# Mutating an antibody Fv against a sigma-70 region 4 protein

The target is an RNA polymerase sigma-70 region 4 domain-containing protein from Gammaproteobacteria.

Target sequence: MKKSTRAEIDAQISALATGVTLTAQAIQQQKALSNATAKATWETLSRREKPVFVKSLRGDGYTQSEIGEMVGRSQSAISQYEKKYDSQNPKKDD

Starting Fv, numbered sequentially along each chain: VH: EVQLVESGGGLVQPGGSLRLSCAASGYISFGVLIHWVRQAPGKGLEWVARVVLGIGIKSYNQKFKGRFTLSVDNSKNTAYLQMNSLRAEDTAVYYCAREYGSWWGQGTLVTVSS VL: DIQMTQSPSSLSASVGDRVTITCRSSQSIYDDDGYTQLHWYQQKPGKAPKLLIYTVSNLQSGVPSRFSGSGSGTDFTLTISSLQPEDFATYFCSQQYDDTDTFGQGTKVEIK

The predicted pose of the binder on its target:
Amino acid sequence: MKKSTRAEIDAQISALATGVTLTAQAIQQQKALSNATAKATWETLSRREKPVFVKSLRGDGYTQSEIGEMVGRSQSAISQYEKKYDSQNPKKDD
Amino acid sequence: EVQLVESGGGLVQPGGSLRLSCAASGYISFGVLIHWVRQAPGKGLEWVARVVLGIGIKSYNQKFKGRFTLSVDNSKNTAYLQMNSLRAEDTAVYYCAREYGSWWGQGTLVTVSS
Amino acid sequence: DIQMTQSPSSLSASVGDRVTITCRSSQSIYDDDGYTQLHWYQQKPGKAPKLLIYTVSNLQSGVPSRFSGSGSGTDFTLTISSLQPEDFATYFCSQQYDDTDTFGQGTKVEIK
């Protein structure tokens, strides 16, 4: 069985989109709860774990701006974490 | 809204093994971080380990090096703590908690005694 | 590991008293990311801990406003502005700055 992914989370939010005028509010509430969890996890990670978290989400298809929104940081802060990961894990053909 | 339920505690002899479970229920967002924290009778809190569900980042208190390991079943939103080579001083209530502790389970008692 | 030292280890107080508990880290826990991962918990006998304050000074949802947190660098304070009967408990701080989380040894607040 697949673990929860970005696509599965988006699909759960989309399934809540059926129905009356409260559907848009339900979608926004589910996105806010997802961001609150990501932010809480981010705030718990050590400084050495944060680059790994960023790189993992990048590999799952999230943009730096999307990660920034999730964890409450600017896109440029997320970019610096990704650069930190890359400097610590250089490509073999370097 | 996310609840954590620990299970798997019990009485075990010194040198034995036990696997604890921390099952998360309710709506689970991607990236939930689960801690294991223990508390010996009459004592304070001691951090054991943490894991990020889905991503698999794990960190351990080195005090337990080689004896305690984490694993995850993402399909069940469950973290496991495998405890090997148990000693009397491992007797404690074992809690799981989210992130910075926004939610704690009720704990599961592990007693290591002859 | 970063050691967290709480003071006092115990205290006796009356309802209505202002209570201050301190937590000192063995090194600065200020993160370059701008966060300080210092949290406060309340624990009553036979119960799991409950989060009061996260990241130094942020009050957790549902926690009464008589609880507040402050501090920076290595010195942190939990304050209860007017102690209530339900506040008699043990309080812990924790840090999550490095790869190993640590807790203070706890402060027991007892009725006088």
């Amino acid at each position: 069985m697949k673990k929860s992914t970005r696509a599965e989370i988006d699909a759960q939010i989309s399934a809540l989109a059926t129905g009356v005028t409260l559907t848009a509010q339900a979608i926004q509430q589910q996105k806010a709860l997802s961001n609150a969890t990501a932010k809480a996890t981010w705030e718990t990670l050590s400084r050495r774990e944060k680059p790994v978290f960023v790189k993992s989400l990048r590999g799952d298809g999230y943009t730096q701006s999307e990660i920034g929104e999730m964890v409450g940081r600017s896109q440029s802060a997320i970019s610096q974490y990704e650069k930190k990961y890359d400097s610590q894990n250089p490509k073999k053909d370097d | 809204e996310v609840q954590l339920v620990e299970s798997g505690g019990g009485l075990v002899q010194p040198g034995g093994s036990l696997r604890l479970s921390c099952a998360a229920s309710g709506y689970i967002s991607f990236g939930v971080l689960i801690h294991w924290v223990r508390q010996a009778p009459g004592k304070g809190l001691e951090w054991v380990a943490r894991v990020v569900l889905g991503i698999g980042i794990k960190s351990y208190n080195q005090k337990f090096k080689g004896r305690f390991t984490l694993s995850v079943d993402n399909s069940k939103n469950t973290a496991y703590l495998q405890m090997n080579s148990l000693r009397a001083e491992d007797t404690a209530v074992y809690y799981c908690a989210r992130e910075y502790g926004s939610w704690w389970g009720q704990g599961t008692l592990v007693t290591v005694s002859s | 590991d970063i050691q967290m030292t709480q003071s006092p280890s115990s205290l006796s107080a009356s309802v209505g008293d202002r209570v201050t508990i301190t937590c000192r880290s063995s090194q600065s826990i200020y993160d370059d990311d701008g966060y300080t991962q210092l949290h406060w918990y309340q624990q009553k006998p036979g119960k799991a801990p409950k989060l009061l304050i996260y990241t130094v000074s942020n009050l957790q949802s549902g926690v009464p406003s008589r609880f507040s947190g402050s501090g920076s660098g290595t010195d942190f304070t939990l304050t209860i502005s007017s102690l209530q009967p339900e506040d008699f408990a043990t309080y812990f701080c924790s840090q999550q700055y490095d790869d190993t989380d640590t807790f203070g040894q706890g402060t027991k607040v007892e009725i006088k």

All structures and outcomes described here are computed predictions, and none has been measured in an experiment.

1. The first variant changes heavy-chain Arg98 to Thr and light-chain Asp99 to Val. The arginine hydrogen-bonds to target Thr37, while the aspartate bonds to target Ser46 and lies against Arg48, near the like-charged Glu49. The variant ranks worse than the starting design and cannot be placed reliably on the target. Losing those hydrogen bonds may cost more than removing the repulsion saves.

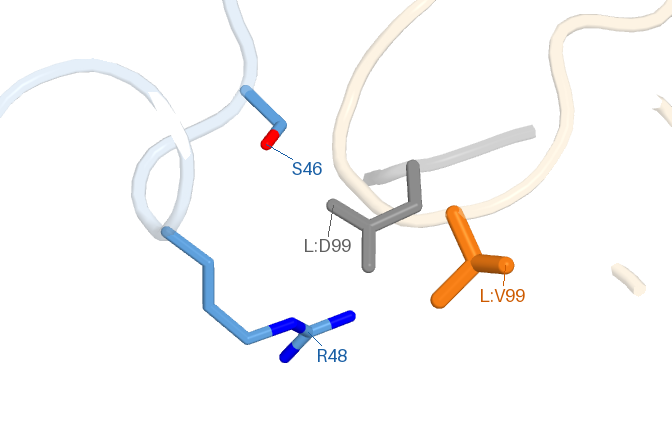
Light-chain Asp99 to Val, overlaid on the earlier pose, with the old side chain gray, the new one orange, and target Ser46 and Arg48 blue. These views use one predicted model apiece and draw its polar contacts as dashes; some don't hold up in repeat predictions, and the text doesn't count them.

2. Next come heavy-chain Gly54 to Asp and light-chain Asp98 to Ser. Both positions are peripheral: the glycine grazes target Lys3, and the aspartate grazes Ser46 and Arg48. The pair is predicted to be beneficial, making this the best design so far. Asp54 forms a salt bridge from CDR-H2 to target Lys31, while Ser98 only brushes Ser46. The new charge pair is a plausible cause, though light-chain Asp99 also loses its unfavorable approach to target Glu49.

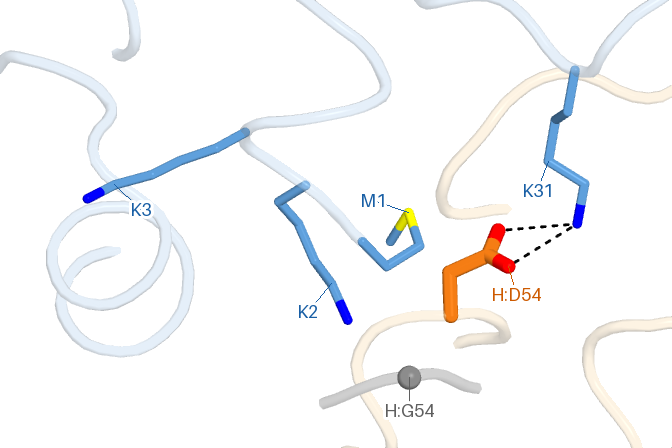
Heavy-chain Gly54 to Asp, with target Met1, Lys2, Lys3 and Lys31.

3. On that background, heavy-chain Phe30 to His is paired with heavy-chain Arg50 to His. Phe30 rests on target Leu33 and Leu57 and shares a backbone hydrogen bond with Ala32; Arg50 forms a salt bridge with target Glu49. The change is predicted to be neutral and is not kept. His30 makes only glancing contacts, but His50 hydrogen-bonds to Glu49. A polar partner for that carboxylate may be enough, even without a full charge.

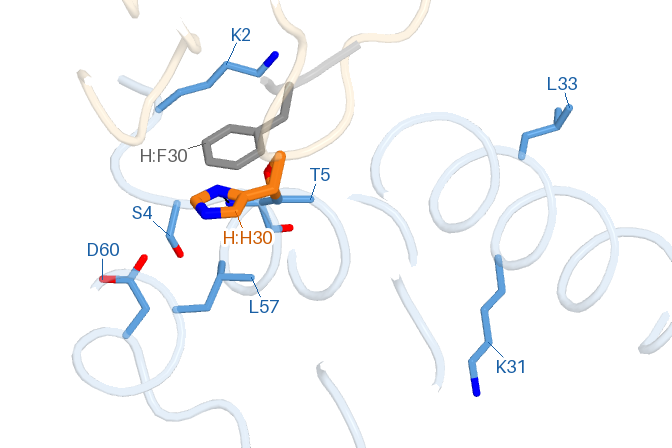
Heavy-chain Phe30 to His, with target residues including Ser4, Leu33, Leu57 and Asp60.

4. The same heavy-chain positions now change from Phe30 to Tyr and Arg50 to Leu, again altering the contacts with the target leucines and Glu49. This variant ranks far worse than the best design so far, and no dependable binding mode emerges. Leucine cannot hydrogen-bond to Glu49 as arginine and histidine do, which is a likely explanation, although the tyrosine could contribute.

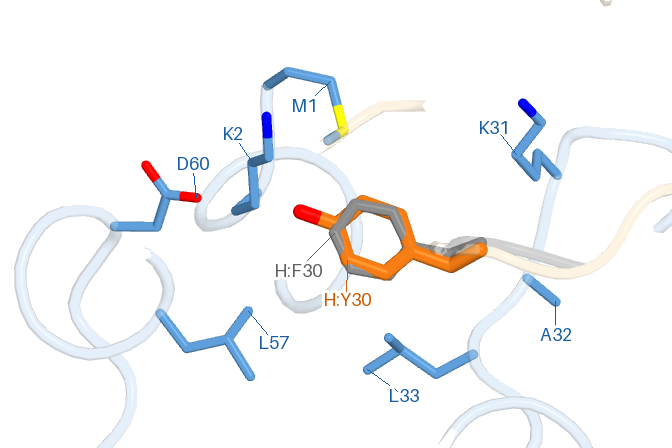
Heavy-chain Phe30 to Tyr, overlaid on the earlier pose near target Ala32, Leu33, Leu57 and Asp60.

5. Within CDR-H1, heavy-chain Ser29 to Thr accompanies Leu33 to Glu. The serine touches target Thr37, and the leucine nestles against target Thr41, Thr44 and Leu45. The mutations are predicted to destabilize the complex severely. The Fv's position becomes uncertain, but a carboxylate in the leucine's place would probably have to shed water with no positive partner to compensate.

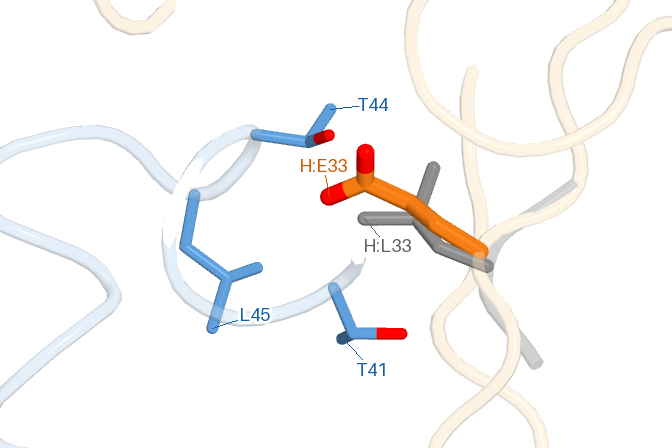
Heavy-chain Leu33 to Glu, superimposed on the earlier pose with target Thr41, Thr44 and Leu45.

6. Two aromatic residues grow: heavy-chain Phe30 to Trp and light-chain Tyr35 to Trp. The phenylalanine lies on target Leu33 and Leu57, the tyrosine on target Glu43. The ranking is essentially unchanged, so the best design so far stays. Each tryptophan reproduces its predecessor's contacts, suggesting that both sites have room for a larger ring but little to offer it.

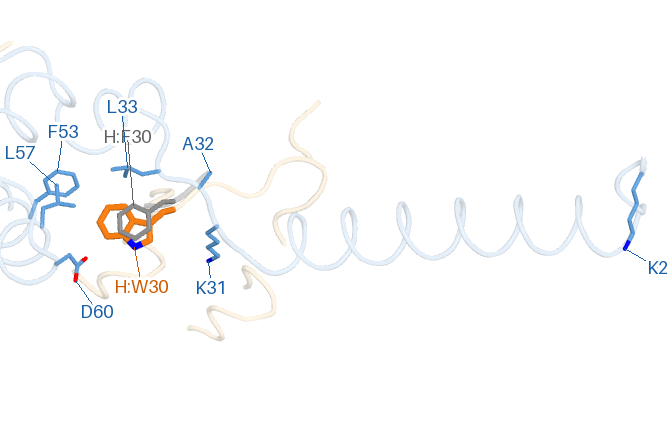
Heavy-chain Phe30 to Trp, among target Ala32, Leu33, Phe53 and Leu57.

7. This variant combines heavy-chain Gly31 to Leu with light-chain Tyr97 to Trp. The glycine offers only a backbone hydrogen bond to target Thr41, while the tyrosine lies along target Arg47 and hydrogen-bonds to it. The modelled interaction gets stronger, and both mutations are carried forward. Leu31 keeps the backbone bond and reaches target Phe53 and Leu57; Trp97 stays against Arg47 without the tyrosine's hydrogen bond. Heavy-chain Phe30 and Ile55 also pick up target Tyr62 and Ser56, respectively. Fuller burial of this hydrophobic patch seems a likely reason, though the leucine's share cannot be separated from the tryptophan's.

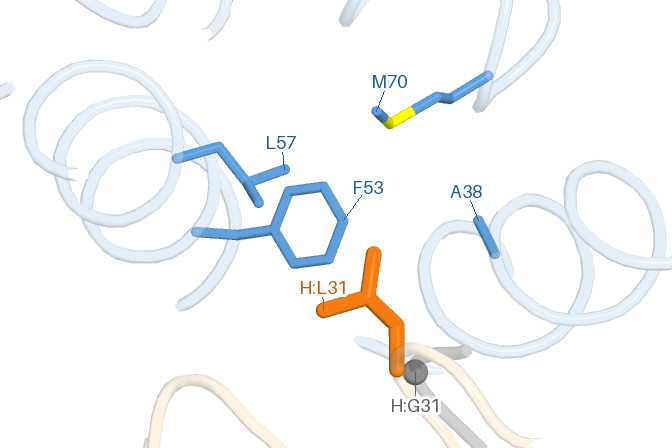
Heavy-chain Gly31 to Leu, with target Ala38, Phe53, Leu57 and Met70.

8. Two heavy-chain tyrosines are replaced, Tyr27 to Asp and Tyr100 to Asn. Tyr27 touches target Gln30, while Tyr100 in CDR-H3 covers target Ala40 and bonds through its backbone to Thr44. The pair is predicted to be harmless but brings no gain and is set aside. Asp27 has no lasting contact, and Asn100 merely skims Thr44. Neither ring appears essential here, despite the contacts each makes.

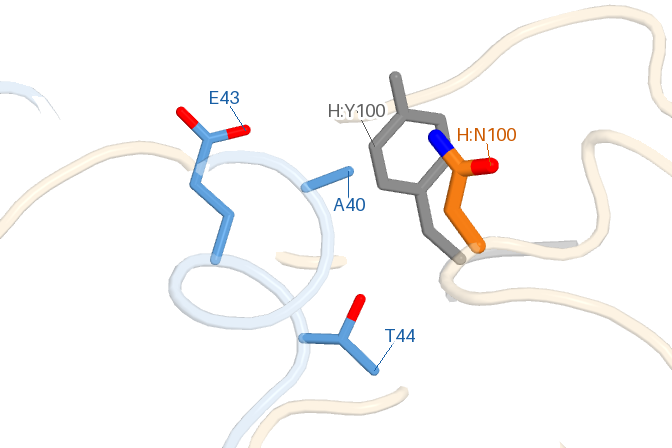
Heavy-chain Tyr100 to Asn, beside target Ala40, Glu43 and Thr44.

9. Heavy-chain Leu33 to His comes with heavy-chain Ser59 to Tyr. The leucine sits among target Thr41, Thr44 and Leu45, and the serine hydrogen-bonds to target Glu49. The predicted effect is strongly deleterious, leaving no trustworthy arrangement of the complex. A polar ring may fit the leucine's site poorly, and a tyrosine may be too long to serve Glu49 as serine does. Either could account for the loss.

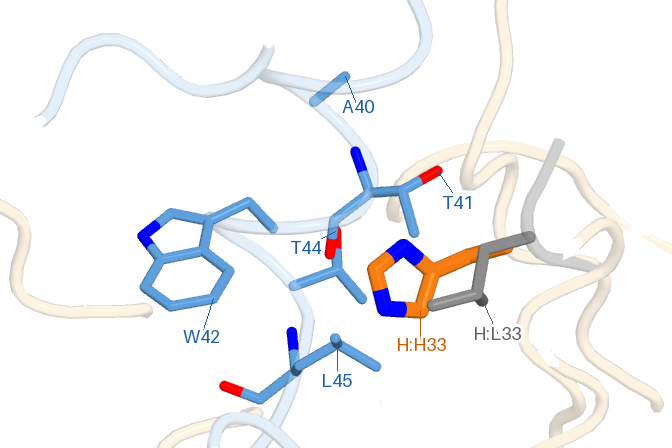
Heavy-chain Leu33 to His, placed on the earlier pose near target Thr41, Trp42, Thr44 and Leu45.

10. The next heavy-chain mutations are Ile34 to Leu and Glu99 to Gln. Ile34 has no persistent contact with the target, whereas Glu99 leans on target Ala40. The variant ranks worse. Leu34 remains out of contact, and Gln99 keeps Ala40 while adding hydrogen bonds to target Thr41 and the backbone of Thr37. Heavy-chain Tyr27 leaves target Gln30 as its neighbor Ile28 meets target Ser34. These contacts do not explain the decline.

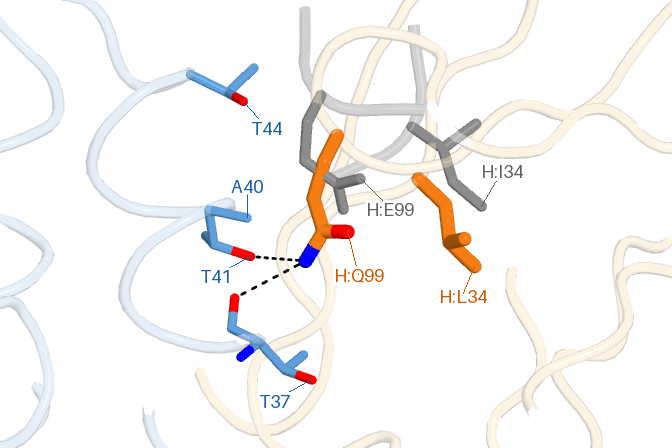
Heavy-chain Glu99 to Gln and Ile34 to Leu, with target Thr37, Ala40, Thr41 and Thr44.

11. Heavy-chain Val32 to Asp is tried with heavy-chain Glu99 to Gly. The valine lightly touches target Thr37 and Thr41, and the glutamate rests on Ala40 of the same helix. Here the modelled interaction gets much weaker. Asp32 settles against Thr37, but Gly99 hardly reaches the target, and neighboring Tyr100 also lets go of Ala40. Glycine may loosen CDR-H3, or the aspartate may pay for holding a charge against an uncharged surface.

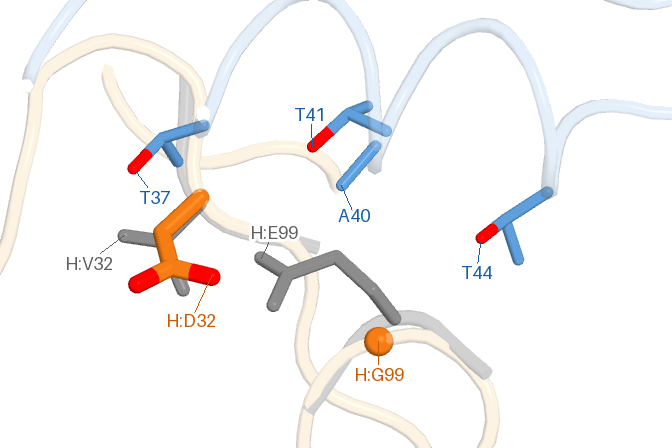
Heavy-chain Glu99 to Gly and Val32 to Asp, alongside target Thr37, Ala40, Thr41 and Thr44.

12. In the light chain, Tyr35 to Asp is combined with Gln96 to Thr. The tyrosine lies against target Glu43, and the glutamine just reaches target Thr44. The pair is predicted to stabilize the complex and becomes part of the best design so far. Thr96 fits against Thr44 and hydrogen-bonds to its backbone. Light-chain Gln37 gains a bond to target Lys50, which loses its salt bridge with light-chain Asp33. Asp35 sits beside the like-charged Glu43, normally a liability, so the closer fit around Thr44 may outweigh a repulsion. Neither mutation is tested alone.

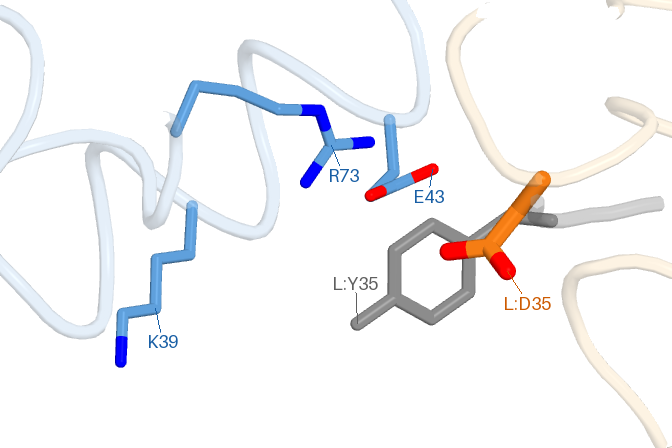
Light-chain Tyr35 to Asp, with target Lys39, Glu43 and Arg73.

13. Heavy-chain Ile28 to Ala is paired with heavy-chain Arg50 to Phe. Ile28 makes no consistent contact, while Arg50 still holds its salt bridge to target Glu49. The result ranks far worse, with no well-defined placement on the target. Phenylalanine offers bulk but no hydrogen-bond donor, so an unsatisfied Glu49 is the natural suspect.

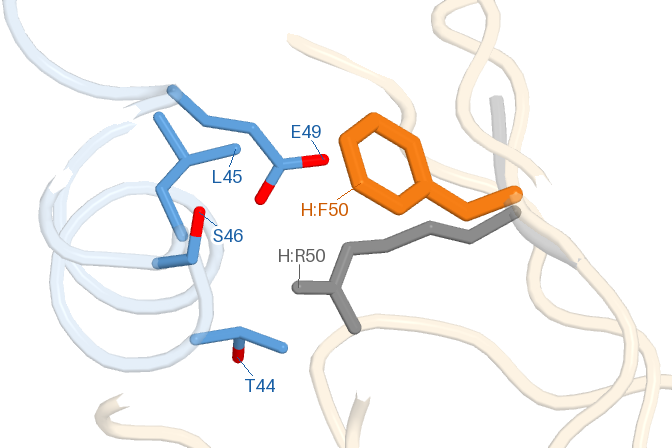
Heavy-chain Arg50 to Phe, overlaid on the earlier pose with target Thr44, Leu45, Ser46 and Glu49.

14. Another heavy-chain pair follows, His35 to Tyr and Arg50 to Val. The histidine brushes target Thr44, and the arginine pairs with target Glu49. This is predicted to be very harmful, and the docking geometry is again unresolved. Tyrosine may crowd the interface, but leucine, phenylalanine and valine at position 50 have now all accompanied large losses with different companion mutations. That points to a need for polarity there.

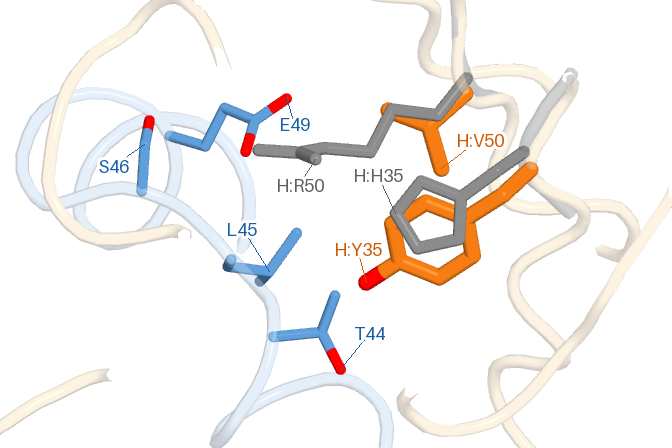
Heavy-chain Arg50 to Val and His35 to Tyr, set on the earlier pose with target Thr44, Leu45, Ser46 and Glu49.

15. Heavy-chain Ile28 to Thr changes a residue largely clear of the target, while heavy-chain Ser59 to Glu replaces a hydrogen-bond partner of target Glu49. The modelled interaction gets weaker. Thr28 now meets target Leu33 and Ser34, and Glu59 forms a salt bridge with target Arg48 but also presses against Glu49. Trading a hydrogen bond for a neighboring negative charge probably costs more than the bridge returns. Light-chain contacts with target Glu43, Arg47 and Lys50 also diminish.

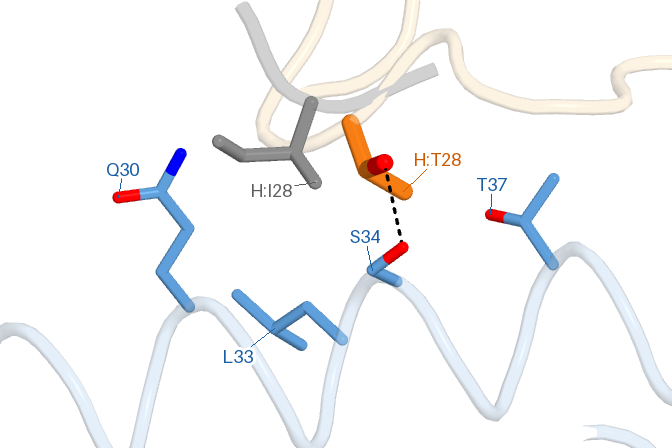
Heavy-chain Ile28 to Thr, with target Gln30, Leu33, Ser34 and Thr37.

16. This variant carries heavy-chain Glu99 to Leu and light-chain Asp35 to Glu. Glu99 lies across target Ala40 and Thr41, and Asp35 against target Glu43. A large destabilization of the complex is predicted. Leu99 shifts to target Thr44, heavy-chain Tyr100 loses its backbone bond to that residue, and Glu35 only grazes target Arg73. CDR-H3 may be seated less well. All three variants replacing Glu99 have fared worse, hinting at a role beyond its visible contacts, although each carries a second mutation.

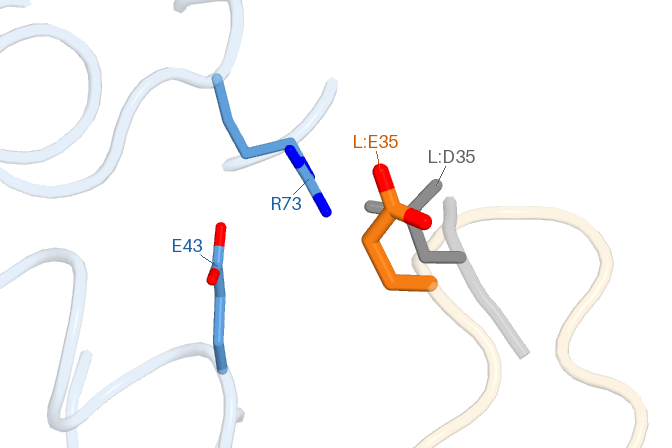
Light-chain Asp35 to Glu, with target Glu43 and Arg73.

17. Heavy-chain Ile55 to Phe is joined by heavy-chain Arg98 to His. The isoleucine contacts target Phe53 and Ser56, and the arginine hydrogen-bonds to target Thr37. The variant ranks far worse than the best design so far. Phe55 leaves Phe53 to lie along target Ser56, Leu57 and Asp60, His98 falls out of steady contact, and heavy-chain Val52 loses target Thr41. The displaced packing could matter, as could the missing bond, since the other variant lacking Arg98 also ranks worse.

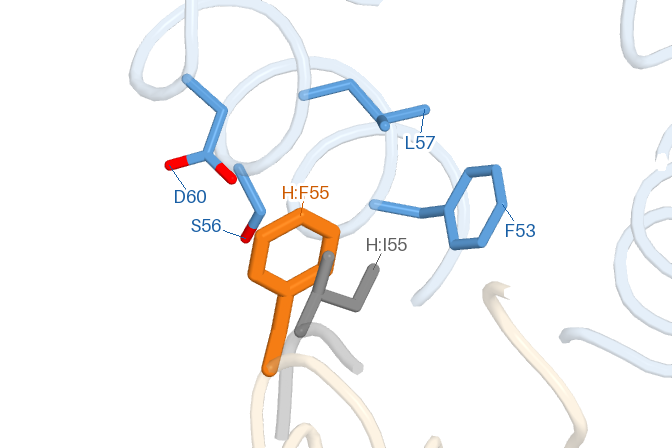
Heavy-chain Ile55 to Phe, with target Phe53, Ser56, Leu57 and Asp60.

The best design overall is variant 12, which ranks far better than the start and has a confidently predicted interface. It carries heavy-chain Gly31 to Leu and Gly54 to Asp, with light-chain Tyr35 to Asp, Gln96 to Thr, Tyr97 to Trp and Asp98 to Ser.

Final sequence: VH: EVQLVESGGGLVQPGGSLRLSCAASGYISFLVLIHWVRQAPGKGLEWVARVVLDIGIKSYNQKFKGRFTLSVDNSKNTAYLQMNSLRAEDTAVYYCAREYGSWWGQGTLVTVSS VL: DIQMTQSPSSLSASVGDRVTITCRSSQSIYDDDGDTQLHWYQQKPGKAPKLLIYTVSNLQSGVPSRFSGSGSGTDFTLTISSLQPEDFATYFCSQTWSDTDTFGQGTKVEIK

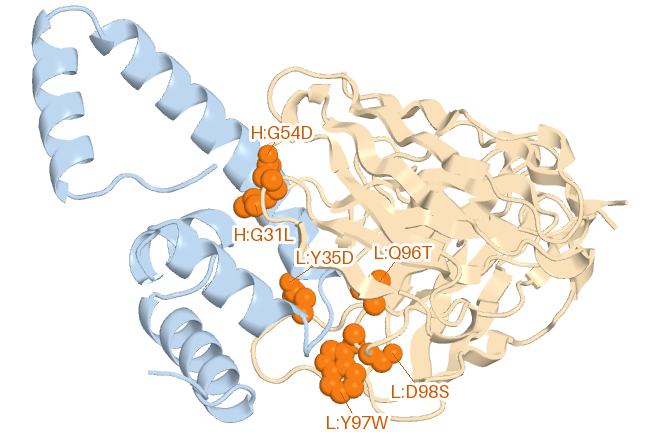
The whole final complex, with the target pale blue, the binder pale orange, and side chains that differ from the start as orange spheres.

The predictions favor a binder that covers the target's hydrophobic surface with nonpolar side chains. Heavy-chain Phe30, Leu31, Ile55 and Ile57 gather around target Phe53 and Leu57, while heavy-chain Leu33 fits against target Thr41, Thr44 and Leu45. Position 30 tolerates histidine or tryptophan, whereas both variants with a polar residue at heavy-chain position 33 rank far worse.

Around that surface, they favor well-matched polar partners. Target Glu49 is best served by hydrogen-bond donors: arginine or histidine at heavy-chain position 50 and a small serine at 59. Heavy-chain Arg98 and Glu99 appear worth keeping against the target helix at Thr37, Ala40 and Thr41. In the light chain, Gln37 and Thr96 bond to the target backbone around Thr44, Trp97 lies along target Arg47, and Asp31, Asp33 and Asp99 pair with target Lys50, Arg73 and Arg48, respectively.

With the caution that every mutation was tried in a pair, the predictions argue against a nonpolar residue at heavy-chain position 50, a bulky or acidic one at 59, a polar one at 33, and replacing heavy-chain Arg98 or Glu99, even when the substitute appears to add hydrogen bonds.